Target, the Bacteroidota gliding motility lipoprotein GldH: MRSLLTACVILLLFACDTSRVYDKNVQIKNAEWLYDEPLSFSITIQDTTDSYNMFINVRHSDMYAYNNLLMQMQTVFPDNTIQNDNIEVVLSEKGGEWTGNCIDNVCYNSVLIRSAFTFPEPGNYTFILSQNMRINPITEIMDVGVKIEKFDF

Starting minibinder: DEREVNRLEQALIRLIKEAAKEAGIPGPFHFNPDVPIDDDERERLRRIADQLERAGLRELAALVRFYARDGVLDEYLEEVLRRR

A model of the two together, with the target as the first chain:
Amino acid sequence: MRSLLTACVILLLFACDTSRVYDKNVQIKNAEWLYDEPLSFSITIQDTTDSYNMFINVRHSDMYAYNNLLMQMQTVFPDNTIQNDNIEVVLSEKGGEWTGNCIDNVCYNSVLIRSAFTFPEPGNYTFILSQNMRINPITEIMDVGVKIEKFDF
Amino acid sequence: DEREVNRLEQALIRLIKEAAKEAGIPGPFHFNPDVPIDDDERERLRRIADQLERAGLRELAALVRFYARDGVLDEYLEEVLRRR
């Protein structure tokens, strides 16, 4: 009887891993994002058969100067190989309106950057984001984050 | 010092955007150094500068006209900071 209860508890722990959603945001010190202050986001992946969507989260003041935010993302795979990607987030529309959801002079964006992908192997993944504007520092970027959620269908 | 110029430039862009909103002059304005200003944007920026000058904000109007002409603010702001 005790061995069956122990086995059931172990099985329940493994079942929790299959529903995981990652959503982490990092506050930018003084809302000033410098080139030499990259942001790190780590996730552990167990299931390589599920599909996922990846979003970049941006929380910015309505006083942000530019129409876009350019970033570089470095992905560190479980085997320590590295992939670099350039990312553009469009923060204002053609008419000058912010693309995000704005409340009390603060705008929030969650922008899909990769859809319906699988992780190639189990283990730890690290995403490292750096601002890649031609201006350093940039001001009025308050938080930057990564959201990864399961893609069904 | 370069960081201070960059912070000041971003603050000035905010003032220009506020002036445009009060004037009812539509954006967007391309303050991104990788996107050249087109003729329609230059005309809108000149209208903002005219309104600022009429309001007695002559130095700010001059900055906006400089930006409308050249598409960069950093050289002018460096001169302004040197004088303080």

All structures and effects on binding described here are computed, and none has been measured.

## Mutant 1

Q: Binder Q10, in the first helix, lies against target A65, Y66, I138 and T139, hydrogen-bonding to T139 and the backbone of P137 and T139. Binder loop residue P33 rests on target I135. What does Q10L/P33D do?

A: The predicted effect is negative, with no reliable binding pose, so the starting design remains the incumbent. Leucine cannot make the amide's hydrogen bonds, and aspartate brings charge to a hydrophobic contact. Either could be responsible.

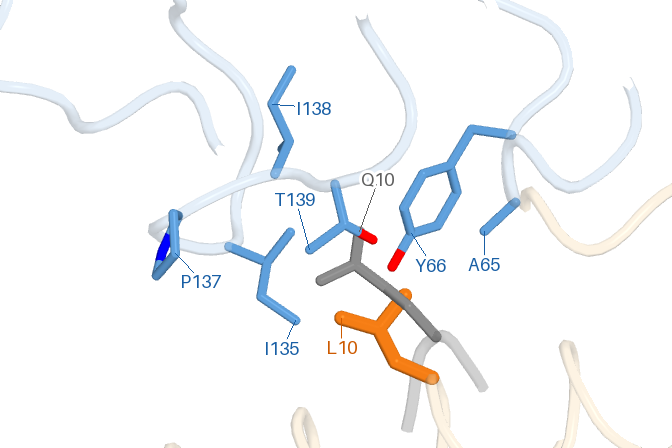
Q10L near target A65, Y66, P137 and T139, with the old side chain gray, the new one orange and target residues blue. Dashes in these pictures mark polar contacts in a single prediction; the text follows the consensus of the predictions, so the two can differ.

## Mutant 2

Q: Binder H30, in the loop, only grazes target N67, while L77, in the fourth helix, has no lasting target contact. How does H30N/L77I fare?

A: The modelled interface improves, and this becomes the incumbent. N30 packs against target K94, binder F29 gains a backbone hydrogen bond with K94, P33 gains one to target R134, and Q10 reaches target I135. The smaller asparagine may let the loop settle closer, though I77, still out of contact, could contribute indirectly.

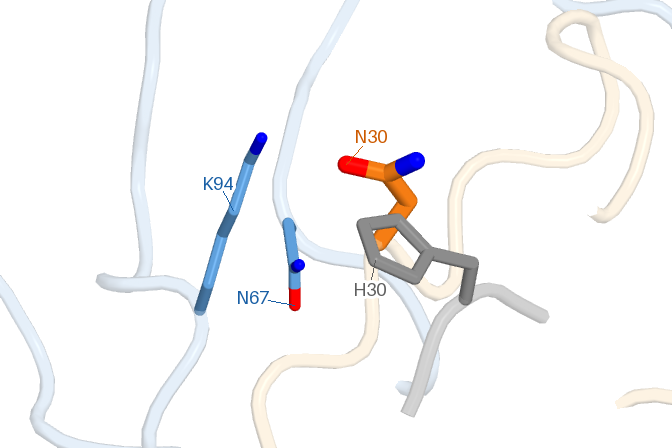
H30N beside target N67 and K94.

## Mutant 3

Q: Binder I13 packs on target A65 and Y66. In the binder's loop, F29 bonds through its backbone to target N67 and K94, N30 touches K94, and P33 sits against Y66, M133, R134 and I135. What follows from I13A/F29L/N30G/P33V?

A: Binding is predicted to weaken sharply, and the model cannot place the binder with confidence. Alanine offers less packing surface, while adding glycine and removing proline probably loosen the loop. The four effects cannot be separated.

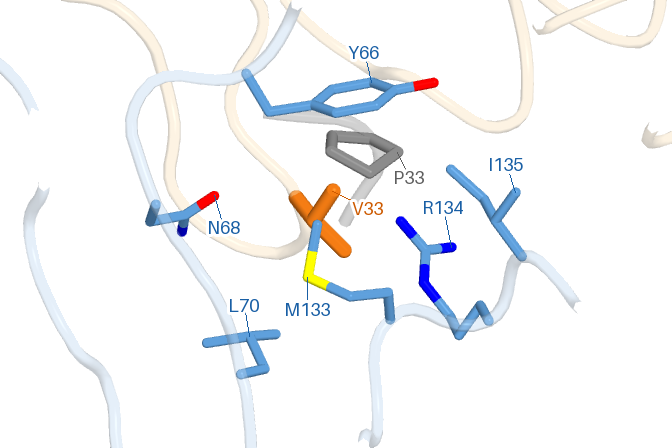
P33V among target Y66, M133, R134 and I135.

## Mutant 4

Q: Binder R3 packs on target L34 and P137, and R7 touches P137 and forms a salt bridge with target E32. Binder F29 and F31 both hydrogen-bond to target N67 through their backbones. What about R3E/R7Q/F29L/F31N?

A: This is expected to be a much weaker binder, with no dependable pose. The helix loses positive charge near an acidic target residue, and the loop loses aromatic rings that may support its shape. Either or both could matter.

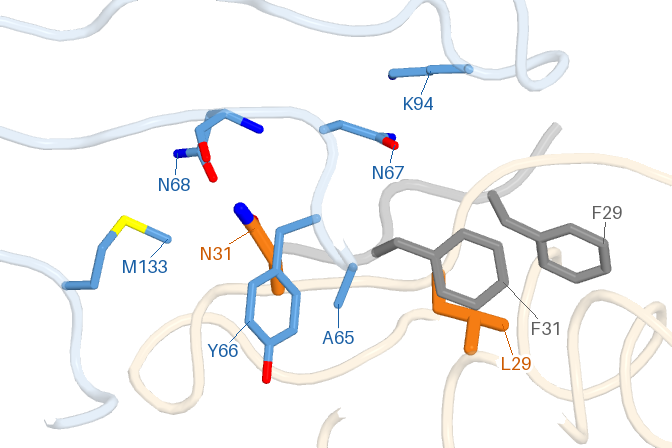
F31N and F29L near target Y66, N67 and K94, overlaid on the earlier design's pose.

## Mutant 5

Q: Binder N6 packs on target I135 and N136 and bonds to the N136 backbone. Binder R14 touches target M63, K17 bonds to the backbone of Y64 and A65, and P28 touches K94. How does N6I/R14M/K17F/P28F compare?

A: The modelled interface deteriorates badly, leaving no credible pose. Isoleucine and phenylalanine cannot replace the side-chain hydrogen bonds of N6 and K17, so added hydrophobic surface seems a poor trade here, although no swap is tested alone.

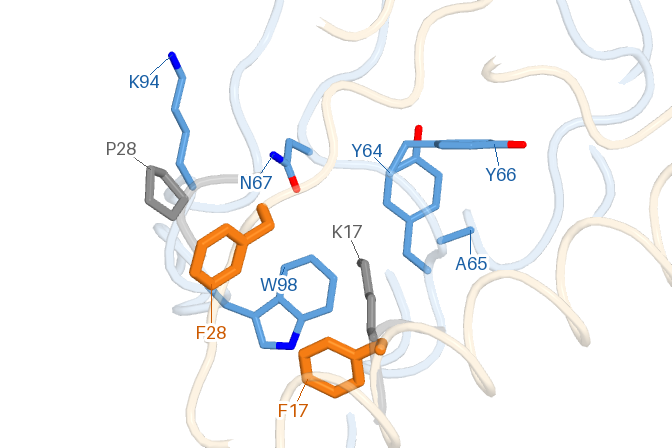
P28F and K17F near target Y64, A65 and K94, superimposed on the earlier design's pose.

## Mutant 6

Q: Binder Q10 hydrogen-bonds to target P137 and T139, and R14, a helical turn away, leans on target M63. What is the effect of Q10M/R14V?

A: The predicted effect is strongly negative, and the binder's position becomes uncertain. Methionine is roughly glutamine's size but lacks its amide, again suggesting that position 10 needs polar bonds. Valine, short and less suited to helices, may add to the damage.

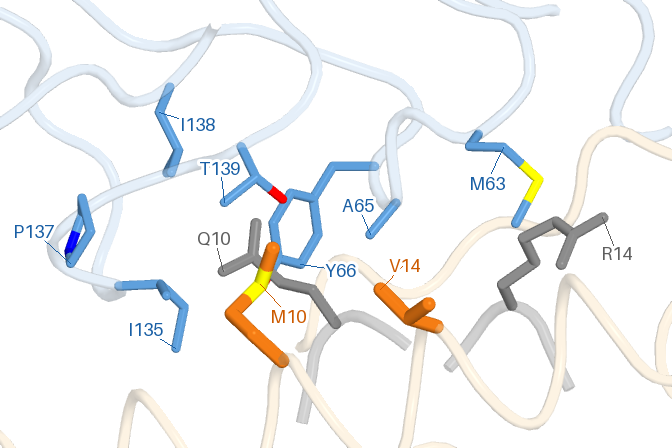
Q10M and R14V with target M63, Y66, P137 and T139.

## Mutant 7

Q: Binder R14 packs against target M63. What happens with R14Q alone?

A: It is predicted to weaken binding. Q14 still touches M63, but binder P33 loses its backbone bond to target R134. Arginine's charge may count, since it pairs with target E140 in the starting design, though the contacts do not settle the cause.

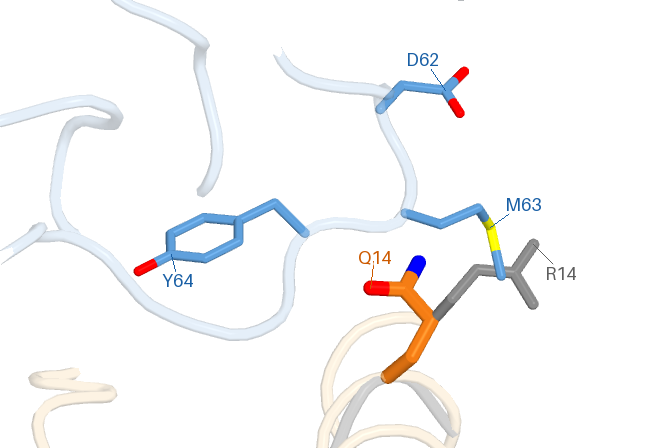
R14Q beside target D62, M63 and Y64.

## Mutant 8

Q: Binder N6 bonds to the backbone of target N136, F29 bonds to N67 and K94, N30 touches K94, and P33 fills the patch around Y66, M133, R134 and I135. Where does N6D/F29I/N30K/P33W lead?

A: A weaker binder is expected, and its pose shifts. D6 keeps the N136 bond and W33 packs on the same patch, but I29 loses contact and K30 moves to target S92 and G96. Binder R14 and K21 gain salt bridges to target E140 and D62, while K17 loses its bond to target A65. Bulky tryptophan and the altered loop may displace the binder at a cost the new bridges cannot repay.

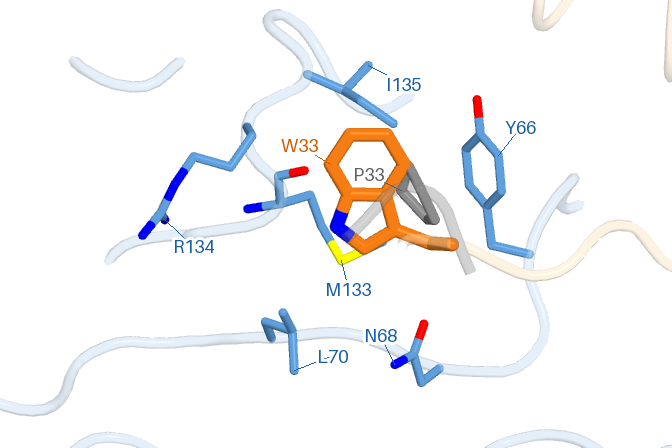
P33W against target Y66, M133, R134 and I135.

## Mutant 9

Q: Binder Q51, in the second helix, makes no sustained contact with the target. What does Q51R change?

A: The swap is predicted to strengthen binding and joins the incumbent. R51 also stays off the target, so contacts do not explain the gain. An effect on the binder's own fold or charge is possible.

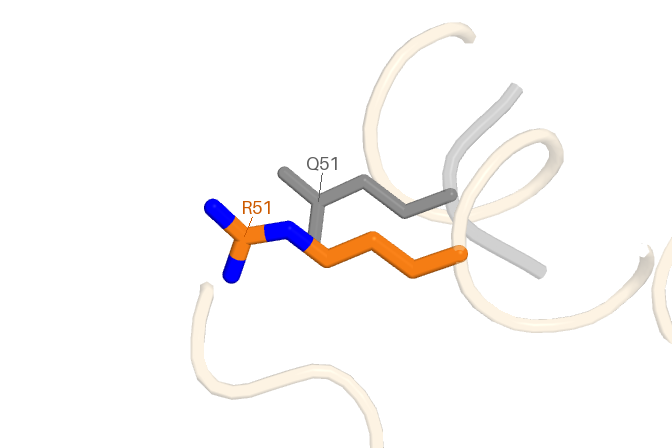
Q51R, with no target residue near enough to show.

## Mutant 10

Q: Binder R7 pairs with target E32, F31 shares a backbone hydrogen bond with N67, and P33 packs on Y66, M133 and I135. Binder V72 has no stable target contact. How does R7A/F31L/P33M/V72I do?

A: Predicted binding falls steeply, and no trustworthy pose emerges. Alanine cannot form the salt bridge, and the loop swaps, though still hydrophobic, remove rings that may hold it in shape. The blame cannot be assigned to one swap.

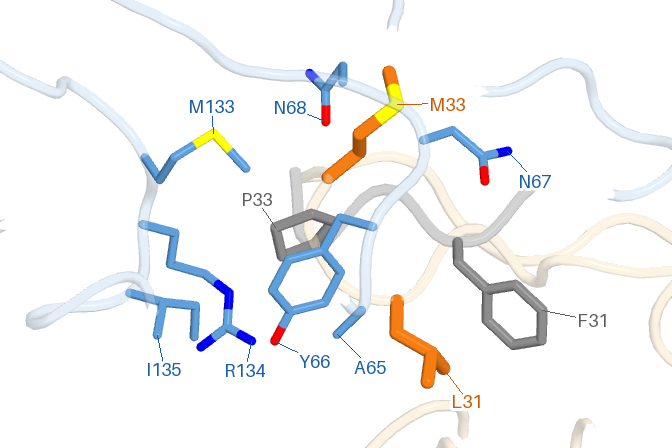
P33M and F31L near target Y66, N67, M133 and I135, laid over the earlier design's pose.

## Mutant 11

Q: Binder F29 makes backbone bonds to target N67 and K94, while binder N32 only brushes Y66, N68 and E88. What comes of F29I/N32P?

A: The modelled interface deteriorates severely. I29 loses those bonds and merely skims target A65, and P32 just reaches N67. Binder P28 picks up target G96 and E97, and N30 picks up N67, suggesting that the loop has rearranged at the expense of its backbone pairing.

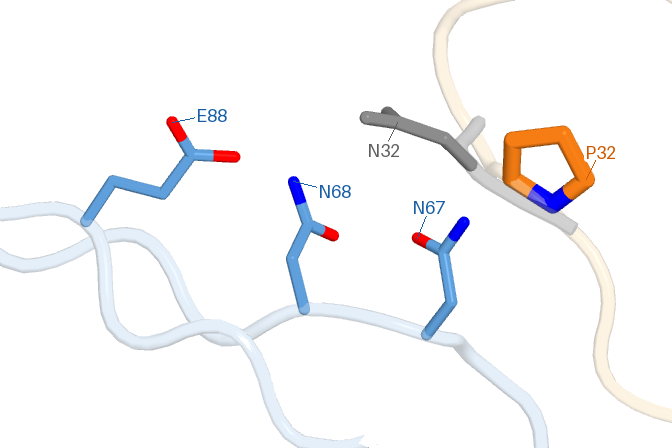
N32P, from the double mutant, near target N67, N68 and E88.

## Mutant 12

Q: With binder F29 retained, what does N32P do by itself, given N32's faint contacts with target Y66, N68 and E88?

A: The predicted effect is again strongly negative, so this swap suffices for a large loss. P32 has only a glancing contact with target N67. Proline removes the backbone NH and restricts backbone angles, which probably disturbs the loop next to F31's bond with N67. A lightly touching residue can still matter through its backbone.

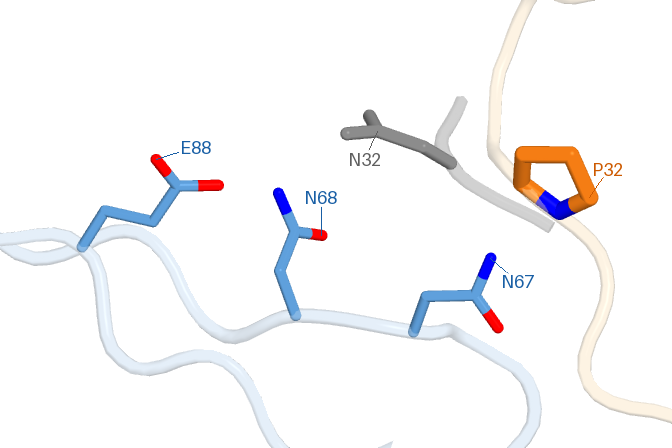
N32P alone, near target N67, N68 and E88.

## Mutant 13

Q: Binder F29 links by its backbone to target N67 and K94, and P33 covers Y66, M133 and I135. How does F29G/P33L turn out?

A: It is expected to be a weaker binder. L33 keeps proline's packing partners, but G29 loses contact, and new hydrogen bonds from binder K21 to target N105 and N30 to target S92 do not compensate. Glycine could make the same backbone bonds, so their loss hints that the phenylalanine, the proline or both position the loop.

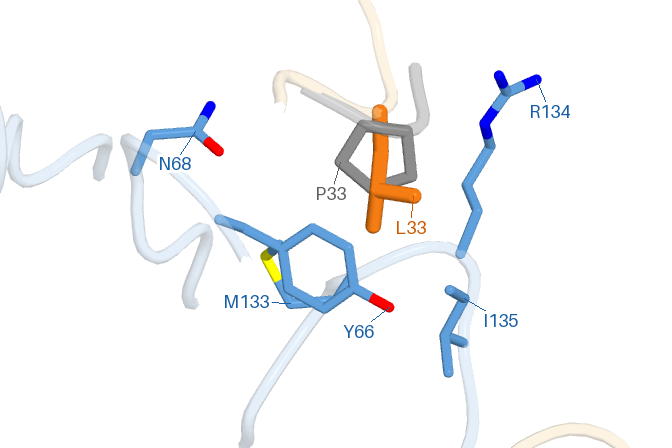
P33L beside target Y66, M133 and I135.

## Mutant 14

Q: Binder R3 spans target L34 and P137, and F31 pairs with the backbone of target N67. What is the result of R3I/F31G?

A: Binding is predicted to weaken. The shorter I3 keeps P137 but no longer reaches L34. G31 loses the N67 bond and sits only loosely by target Y66, N67, N68 and M133. Reduced reach and a more flexible loop are both plausible causes.

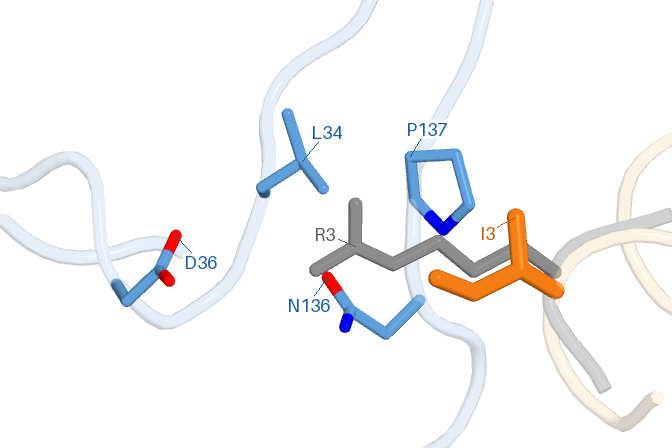
R3I near target L34, N136 and P137.

## Mutant 15

Q: Binder N6 rests on target I135 and N136 and hydrogen-bonds to the latter's backbone. What does N6H do?

A: Predicted binding is essentially unchanged, and the incumbent stays. H6 reproduces the packing and the bond, so this site appears to accept another polar side chain. Binder N30 gains contacts with target N67 and S92 without evident benefit.

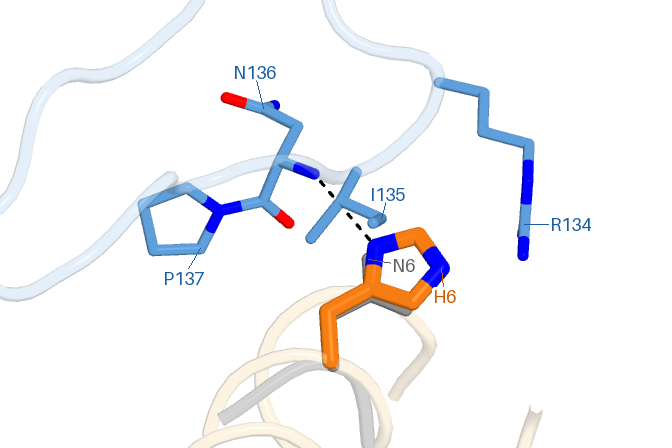
N6H beside target I135 and N136.

## Mutant 16

Q: Binder E2, at the start of the first helix, grazes target N136. How does E2Q compare?

A: The predicted effect is neutral, and the swap is not kept. Q2 has no persistent target contact, which suggests that the original touch and charge contribute little.

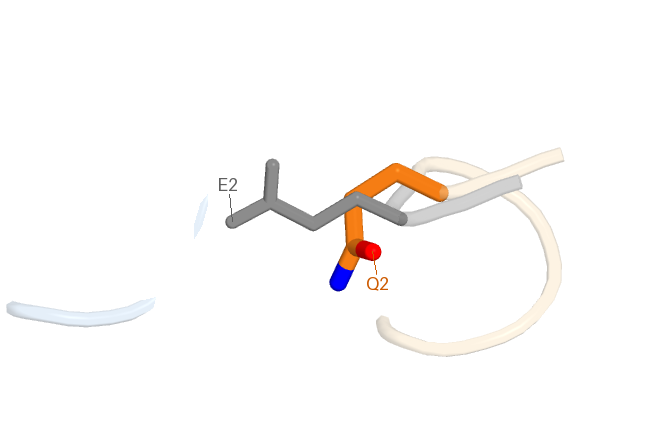
E2Q, with no target residue in drawing range.

## Mutant 17

Q: Binder Q10 bonds to target P137 and T139, and binder D34 lightly touches target L70 and R134. What about Q10M/D34E?

A: A far weaker binder is expected, with no convincing pose. D34E preserves charge, making the loss of glutamine's hydrogen bonds the likelier cause. That fits the earlier swaps at position 10, though each also came with a partner.

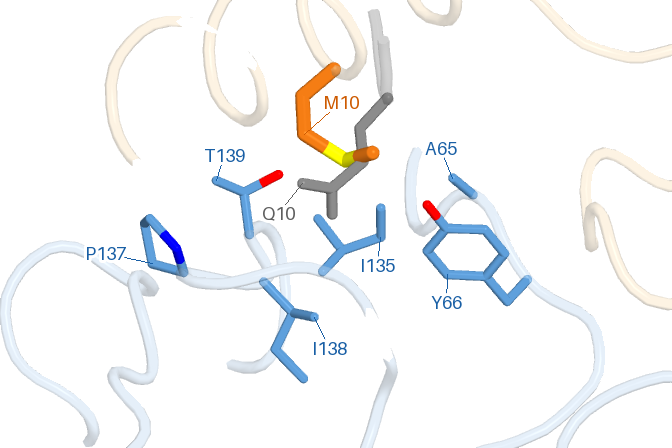
Q10M among target A65, Y66, P137 and T139.

## Mutant 18

Q: Binder N6 packs on target I135 and N136 and bonds to the N136 backbone. Binder A11 and E18, in the first helix, and E78, in the fourth, have no regular target contact. What does N6D/A11E/E18R/E78R produce?

A: The modelled interface improves greatly, and all four swaps enter the incumbent. D6 retains asparagine's contacts, R18 reaches target M63, and E11 and R78 stay off the target. Binder N30 now packs on target Y66 and W98, and N32 gains a backbone bond to N67, although R7 loses its packing on target E32. R18 may extend the helix's grip near acidic target D62, but no swap can be credited individually, and N6D also appeared in the unfavorable mutant 8.

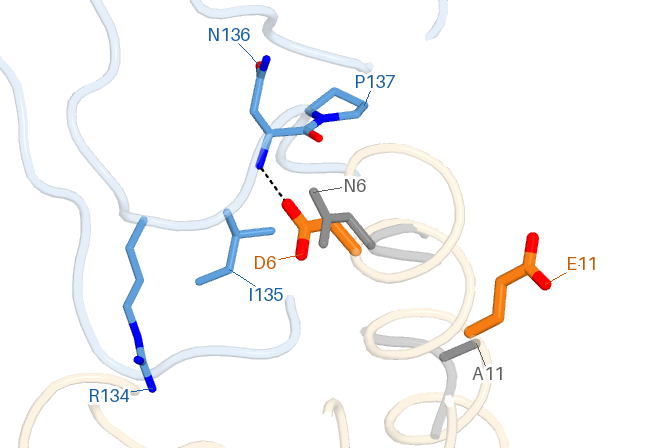
N6D and A11E, shown with target R134, I135, N136 and P137.

## What the target asks of a binder

The best design overall is mutant 18, which carries N6D/A11E/E18R/H30N/Q51R/L77I/E78R. It has a confidently modelled interface and is predicted to bind far more strongly than the starting design.

Final sequence: DEREVDRLEQELIRLIKRAAKEAGIPGPFNFNPDVPIDDDERERLRRIADRLERAGLRELAALVRFYARDGVLDEYIREVLRRR

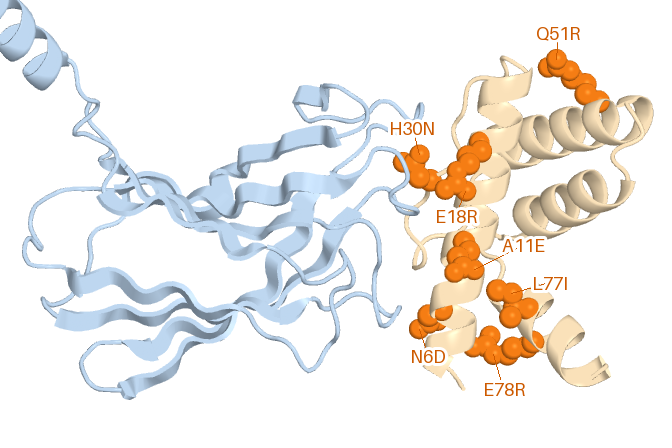
The final complex, with the target pale blue, the binder pale orange and side chains changed from the start as orange spheres.

The predictions favor a binder that meets GldH's loops with a polar helix face and a well-shaped loop of its own. On the helix, they favor Q10, whose amide bonds to target P137 and T139, and a polar residue at position 6 (asparagine, histidine or aspartate) for the N136 backbone. Hydrophobic I13 covers target A65. Long, basic side chains surround these: binder R3 lies on target L34 and P137, R7 pairs with E32, R14 pairs with E140, K17 bonds to the backbone of D62 and Y64, and R18 rests on M63.

In the binder's loop, the predictions favor keeping F29 and F31, probably for shape, with N30 against target Y66 and W98. The backbones of F31 and N32 bond to target N67, and P33 fits the hydrophobic patch of target Y66, M133 and I135. Binder D34 and D38 supply negative charge for target R134 and K94.

The clearest swaps to avoid, each predicted to weaken binding on its own, are N32P and R14Q. Every mutant that makes position 10 hydrophobic or replaces F29, F31 or P33 also fares worse in the models, although that evidence comes from combined swaps.